User: What are the two sequences?

Reply: The target is artemin from Passeriformes: MLGDNVTTGSPGTAELTEDLLLRAERSPPGGKVRKGRKPSRSTRGRNCHIRNLMVKVRDLGLGFNSDEIVLFKYCSGSCHRARSNYDLTLGSLLRQQLITPGPQERVLSHPCCRPTRYEAVSFMDVENTWQTVEKLSAAECSCIG

The starting design is a 67-residue minibinder: SSAEAEALFKRIAAALEKYKGNPKAEAMLEHLKRMGKKYKDMPAKHRAQLEQVLDVFETDPDFLKNQ

Modelled complex:
């Protein structure tokens, strides 16, 4: 399960915290009620979904030096709307410092946008051999946890 | 087959026209064109992967924002 790191209240913790992500649902002040707007959802780019990246095989980090371009699919997006009561309560207890995680402890108060199915990617290596890497790309993405 | 290869090259040519003036897209599409010329004997599943790449160029207007 991957997601935001919730701080222990330390002033040196990263500024892009769980609290900022949790507050992203905040409506803009003075925002107009817009009739006739046609986006599928106002948070379309933020919700968990598949993204496409075209990438050289050599940049996959798998030890292949081929310059062939392949399609890498990955999961991206927020899962804050998929929180259960567990997540909401845990988040509250952390913000109140009723739970104080240790220095190496990371506590997640939300599901993670992750693959629910994978697919293989094939390419030609520098020796002109077809290689297939199983479970390299995401085939479906969802909030898990 | 020869008919499948011709269809592939037509799709690549159409994508090059669609993305004319976009250097990153053009470079990727020229690479695909070179692959198609070299891989006439390409196995069917690898041809399917090339088709997935072309599907992205044809249907996902936002993917270049990440490139």
């Amino acid at each position: 399960m991957l997601g935001d790191n919730v701080t222990t209240g330390s002033p040196g913790t990263a500024e892009l915290t769980e609290d900022l992500l949790l507050r992203a649902e905040r409506s803009p002040p003075g925002g107009k009620v817009r009739k006739g707007r046609k986006p599928s959802r106002s948070t379309r780019g933020r919700n968990c979904h598949i993204r496409n990246l075209m990438v050289k095989v050599r940049d996959l980090g798998l030890g292949f030096n081929s310059d062939e371009i392949v399609l890498f699919k990955y999961c991206s997006g927020s899962c804050h709307r998929a929180r259960s009561n567990y997540d909401l309560t845990l988040g509250s207890l952390l913000r109140q410092q009723l739970i104080t995680p240790g220095p190496q402890e990371r506590v997640l108060s939300h599901p993670c946008c992750r693959p629910t199915r994978y697919e293989a990617v094939s390419f030609m290596d520098v020796e002109n051999t077809w290689q297939t890497v199983e479970k390299l790309s995401a085939a479906e993405c969802s909030c898990i946890g | 087959s020869s008919a499948e290869a011709e269809a592939l090259f037509k799709r690549i040519a159409a994508a090059l026209e669609k993305y004319k003036g976009n250097p990153k897209a053009e470079a990727m599409l020229e690479h695909l064109k070179r692959m198609g010329k070299k891989y006439k004997d390409m196995p069917a599943k690898h041809r399917a992967q090339l088709e997935q790449v072309l599907d992205v160029f044809e249907t996902d207007p936002d993917f270049l924002k990440n490139q």

User: Where does the binder sit?

Reply: Mostly on the target's strands, around Asn52, Met54, Ile69, Leu71, Val121, Ser122 and Trp130, and on Glu68 in a loop. The binder reaches them with its second and third helices, the loop between those, and its tail loop. All structures and outcomes here come from a computational model, so they are plausible but unverified predictions.

User: Is F57H with Q67K likely to harm binding?

Reply: Yes, this mutant is likely to bind less well, so the starting design remains the incumbent, the best so far. The binder's Phe57, in helix 3, rests on target Met54, and its tail residue Gln67 hydrogen-bonds to that methionine's backbone. Both become more polar or charged, which may suit a greasy patch poorly, but the mutant has no reliable pose to confirm this.

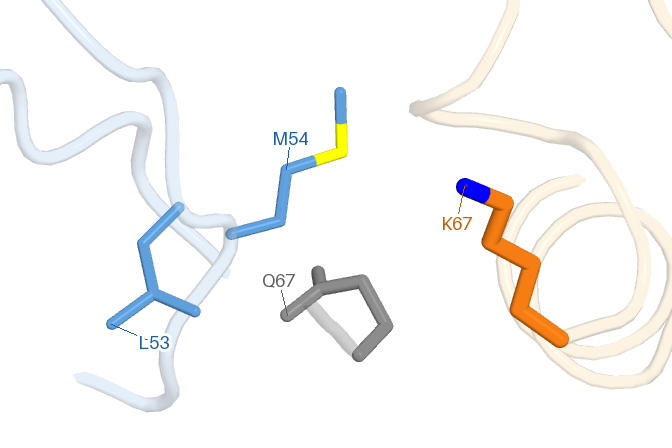
Q67K near target Leu53 and Met54, with the mutant overlaid on the earlier pose, the old side chain gray, the new one orange and target residues blue. In every panel, a dashed line is a polar contact in that particular model; the text follows the consensus of the predictions, so the two can differ.

User: With Q52F, would the binder hold the target more firmly?

Reply: No, far less firmly in the prediction. The binder's Gln52, in helix 3, only grazes target Leu71, Lys73 and Glu119. The mutant cannot be placed with confidence, though a bulky ring plausibly fits badly beside those charged side chains.

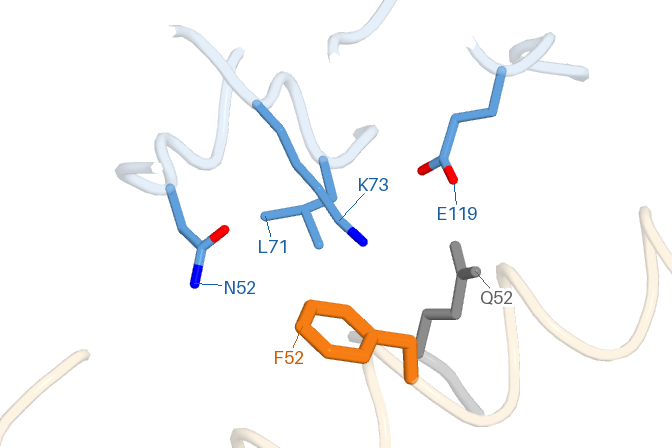
Q52F with target Asn52, Leu71, Lys73 and Glu119.

User: Tell me whether V53I with K65A binds better or worse than the incumbent.

Reply: Better, the model predicts, and this mutant becomes the incumbent. In helix 3, Val53 lies against target Met54, and the longer isoleucine also reaches target Val70. Tail position 65 makes no lasting contact either way. Fuller hydrophobic packing is the likely reason, although neither edit is tested alone.

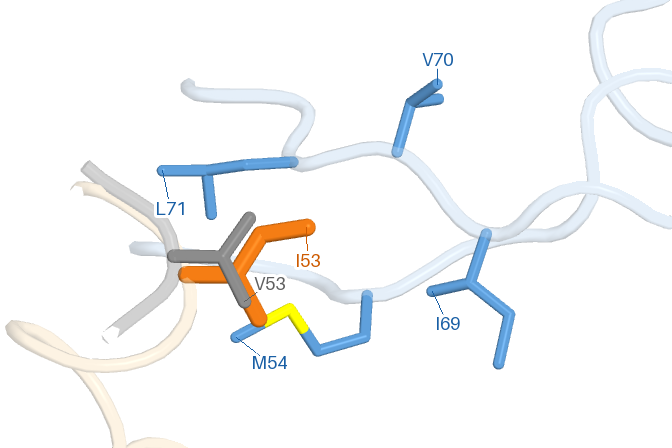
V53I with target Met54, Ile69, Val70 and Leu71.

User: Can I order K45L with H46Y without worrying about losing binding?

Reply: Yes, binding is predicted to improve, and both helix 3 edits carry forward. Lys45 only brushes target Trp130, whereas leucine settles on target Ser122. Tyr46 keeps the histidine's hydrogen bond to target Glu68 and its contact with Trp130, and adds target Ser122 and Phe123. The binder's Tyr39 also engages target Glu68, Met124 and Trp130, while Ile53 leaves target Val70. The pair appears to build a cluster around the tryptophan.

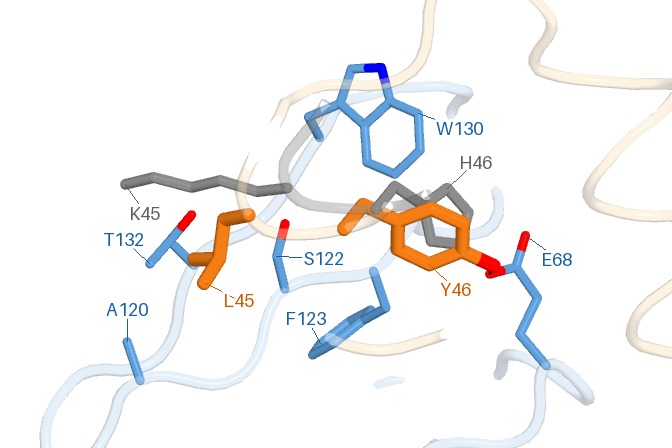
H46Y and K45L with target Glu68, Ala120, Ser122, Phe123 and Trp130.

User: How does Y39L with Q52R change affinity?

Reply: It probably lowers it sharply. Tyr39, in the loop between helices 2 and 3, hydrogen-bonds to target Glu68 and covers target Met124 and Trp130; leucine holds none of them. Arg52 gains a salt bridge to target Glu119, but the pair still fares badly.

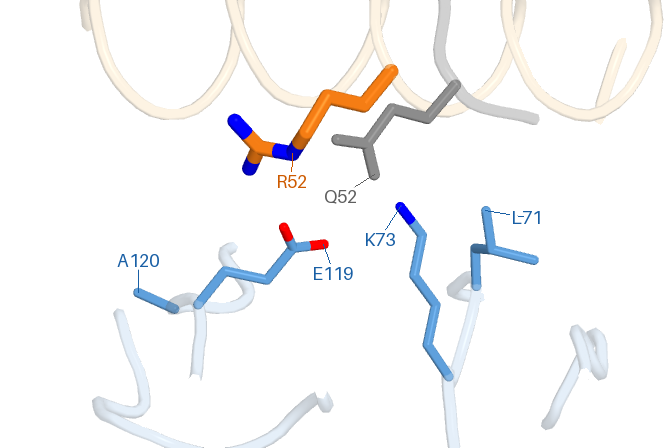
Q52R with target Leu71, Lys73, Glu119 and Ala120.

User: Is Q52V alone likely to be harmful?

Reply: Yes, likely very harmful. Valine still skims target Leu71 and Lys73 but no longer reaches target Glu119, and the binder's Tyr46 slips off target Ser122 and Phe123. Since both phenylalanine and valine cost so much, glutamine's slim, polar side chain seems to matter more than its light contacts suggest.

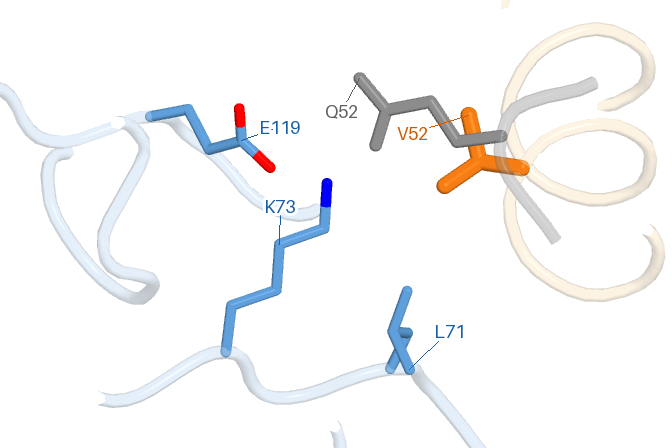
Q52V with target Leu71, Lys73 and Glu119.

User: Would Y39M with Q52N give a firmer hold?

Reply: No, the predicted hold is weaker. Methionine loses Tyr39's contacts, and asparagine, polar but shorter than glutamine, falls short of target Glu119. The binder's Lys38 picks up a salt bridge to target Glu68 and contact with target Met124, which may soften the loss.

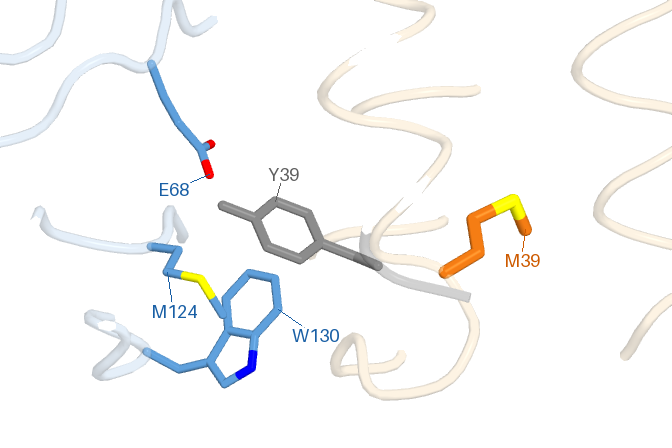
Y39M with target Glu68, Met124 and Trp130.

User: Does the mutant with Q49L, Q52R, V56K and Q67N bind better or worse?

Reply: Far worse, by prediction, with no dependable pose. In helix 3, Gln49 hydrogen-bonds to the backbone of target Ser122, which a leucine side chain cannot do. Val56 nestles against target Asn52, Met54 and Leu71, an awkward place for lysine's charge. The binder's Gln52 is replaced too, and Asn67 may be too short for the target's Met54 backbone. Any of these could contribute.

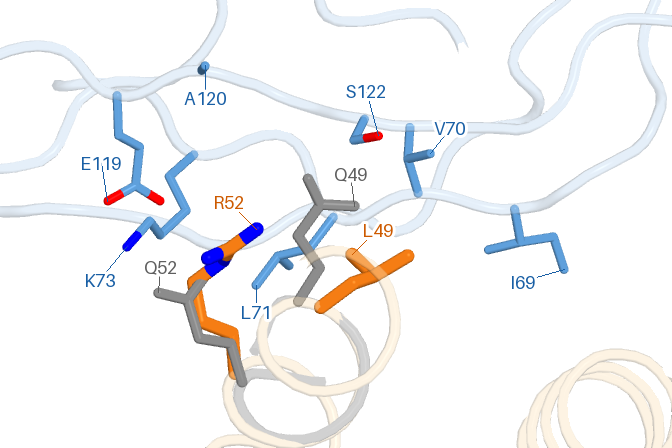
Q49L and Q52R overlaid on the earlier pose, with target Ile69, Leu71, Lys73, Glu119 and Ser122.

User: Can I order Y46F without risking binding?

Reply: No, binding likely drops. Phenylalanine keeps the ring contacts with target Ser122, Phe123 and Trp130 but lacks the hydroxyl that bonds to target Glu68. The binder's His31 also loses touch with that glutamate. This single edit suggests the hydroxyl is useful in this incumbent.

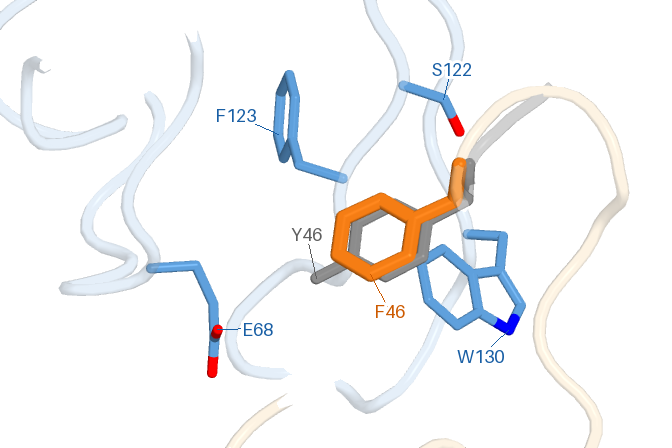
Y46F with target Glu68, Ser122, Phe123 and Trp130.

User: What does P43M with V56N do to affinity?

Reply: It probably lowers it greatly, and the model finds no convincing pose. Pro43, in the loop before helix 3, leans on target Trp130, and methionine gives up its rigidity. Asn56 puts a polar amide where valine meets target Met54 and Leu71. Either could be responsible.

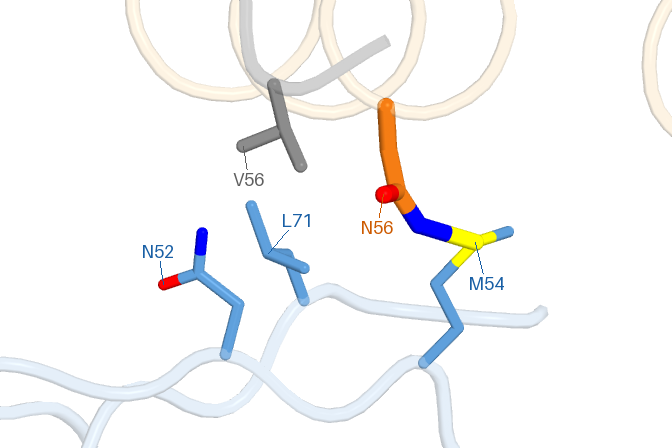
V56N with target Asn52, Met54 and Leu71.

User: Is L45T with Q52Y likely to hurt binding?

Reply: Yes, the predicted harm is large. Thr45 trades packing on target Ser122 for a hydrogen bond, and Tyr52 bonds to target Asn52 while lying against target Leu71 and Lys73. However, the binder's Tyr39 loses its bond to target Glu68 and its hold on Met124 and Trp130. The new contacts may come at the price of shifting the binder off that patch.

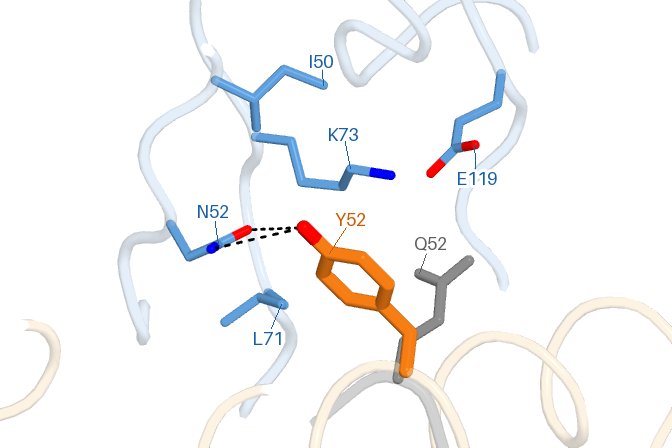
Q52Y with target Ile50, Asn52, Leu71, Lys73 and Glu119.

User: With Y39N, P43K, L45F and F63V, would the binder grip more firmly?

Reply: No, less firmly in the model. Asn39 only grazes target Glu68 and Met124, and Lys43 leaves target Trp130, although Phe45 now reaches it. In the tail, Phe63 rests on target Met54, which the smaller valine hardly meets. Lost packing at both ends of the interface probably outweighs the new ring contact.

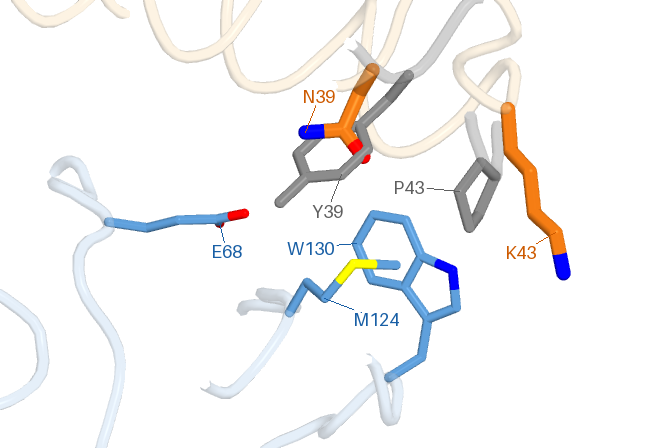
Y39N and P43K with target Glu68, Met124 and Trp130.

User: Tell me whether I53Q with D60E leaves binding better or worse.

Reply: Much worse, according to the prediction. Like isoleucine, Gln53 touches target Met54 and Leu71, and it adds a hydrogen bond to the backbone of target Ile69. In the tail, Glu60 keeps aspartate's bond to target Asn52. The contacts do not explain the drop, though burying an amide among hydrophobic side chains could be costly.

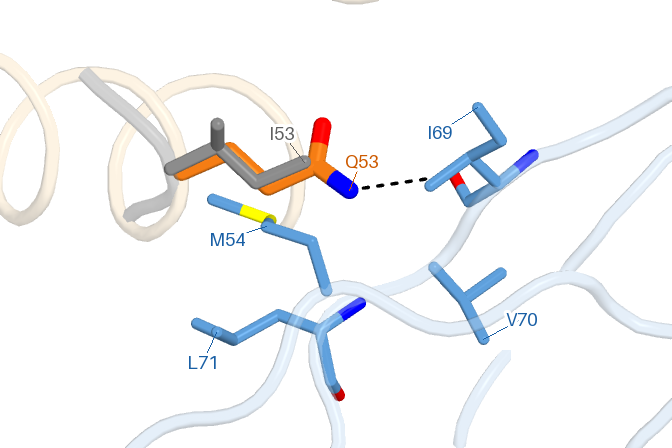
I53Q with target Met54, Ile69, Val70 and Leu71.

User: Can I order Y39F, P43N, L45T and Y46S together without losing binding?

Reply: No, binding likely falls steeply. Phe39 keeps no steady contact, Asn43 leaves target Trp130, and Ser46 retains only Trp130, losing target Glu68, Ser122 and Phe123. Thr45 touches target Ala120 and Ser122, but the binder's Gln49 stops packing against target Val121 and Ser122. Together the edits appear to dismantle the aromatic cluster.

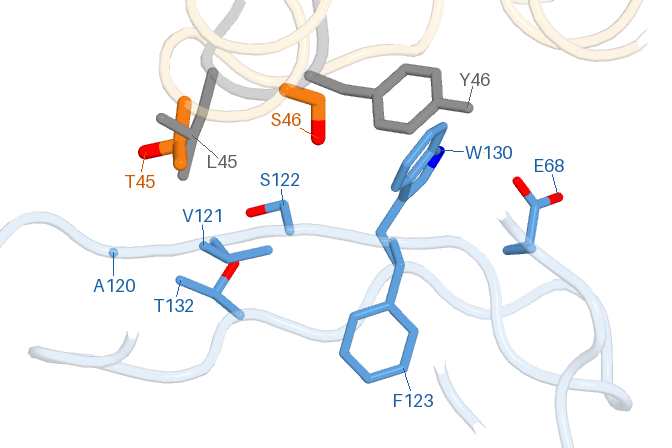
Y46S and L45T with target Glu68, Ala120, Ser122, Phe123 and Trp130.

User: How does H31Y change affinity?

Reply: It probably raises it, and this mutant is the new incumbent. In helix 2, tyrosine keeps histidine's packing on target Ile69 and the bond to its backbone, while leaving target Glu68. Elsewhere, the binder's Leu45 reaches target Ala120 and its Gln52 bonds to target Glu119, though Tyr46 loses its Glu68 bond and Ser122 contact. The larger ring may seat the binder more favorably, but the contacts show a trade.

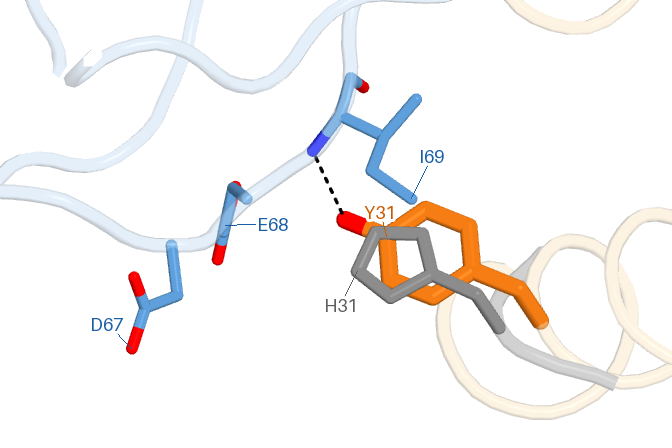
H31Y with target Asp67, Glu68 and Ile69.

User: Is Y31K likely to be harmful?

Reply: Yes, likely harmful. Lysine still touches target Ile69, but its hydrogen bond moves to the backbone of target Asp67, and its charge sits near target Lys56. The new contacts with target Ala120 and Glu119 also vanish. Repulsion between the lysines is a reasonable explanation.

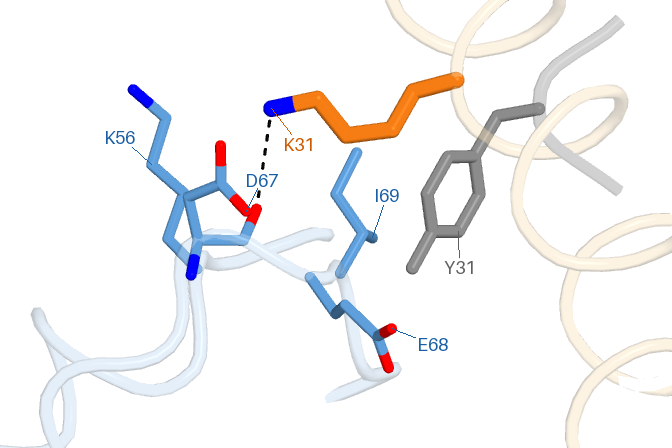
Y31K with target Lys56, Asp67, Glu68 and Ile69.

User: Would K33A, R34K, E51F and F63E give a firmer hold?

Reply: Yes, the predicted hold is firmer, and all four edits are kept. Binder positions 33 and 34 in helix 2 and 51 in helix 3 make no lasting target contact before or after. In the tail, Phe63 lies on target Asn52 and Met54; glutamate instead forms a salt bridge with target Arg51 and bonds to Asn52's side chain and backbone. The binder's Lys38 also pairs with target Glu68, while Asp60 loses its bond to target Asn52. Glu63 is the likeliest contributor, though it is not tested alone.

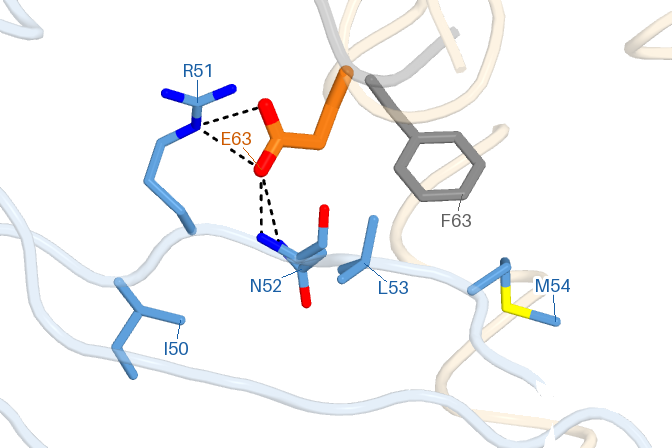
F63E with target Ile50, Arg51, Asn52, Leu53 and Met54.

User: Which design comes out best overall?

Reply: That mutant, which is predicted to bind far better than the start, with a confidently modelled interface. It carries H31Y, K33A, R34K, K45L, H46Y, E51F, V53I, F63E and K65A: SSAEAEALFKRIAAALEKYKGNPKAEAMLEYLAKMGKKYKDMPALYRAQLFQILDVFETDPDELANQ

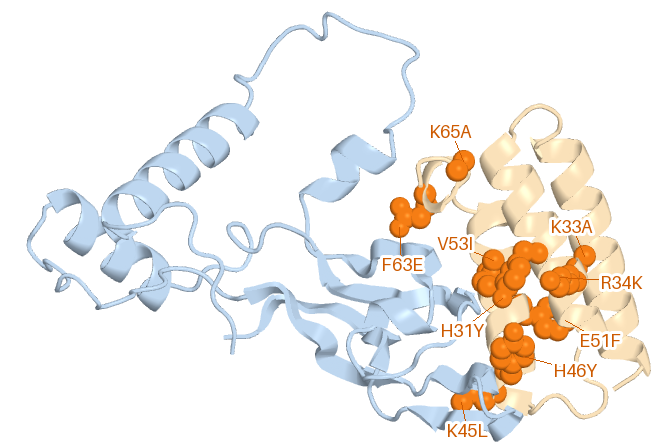
The final complex, with the target pale blue, the binder pale orange and side chains that differ from the start as orange spheres.

User: So what does this target want from a binder?

Reply: The predictions favor aromatic and hydrophobic cover for the target's stretch from Ala120 to Met124 and for Trp130, supplied by binder Tyr39, Pro43, Leu45 and Tyr46. They also favor hydrophobic side chains at binder positions 53 and 56, near target Met54 and Leu71, and tyrosine at 31 against target Ile69.

Polar contacts complete the modelled interface. The binder's Gln49 and Gln67 bond to the target's backbone, its Gln52 bonds to target Glu119, and its Lys38 and Tyr39 hold target Glu68. Acidic tail residues, Asp60 and Glu63, pair with target Arg41 and Arg51.

The predictions argue against replacing the binder's Gln52, putting lysine at 31 or removing Tyr46's hydroxyl. Replacing Tyr39 or making 53 or 56 polar also looks unfavorable, though those edits only appear alongside others.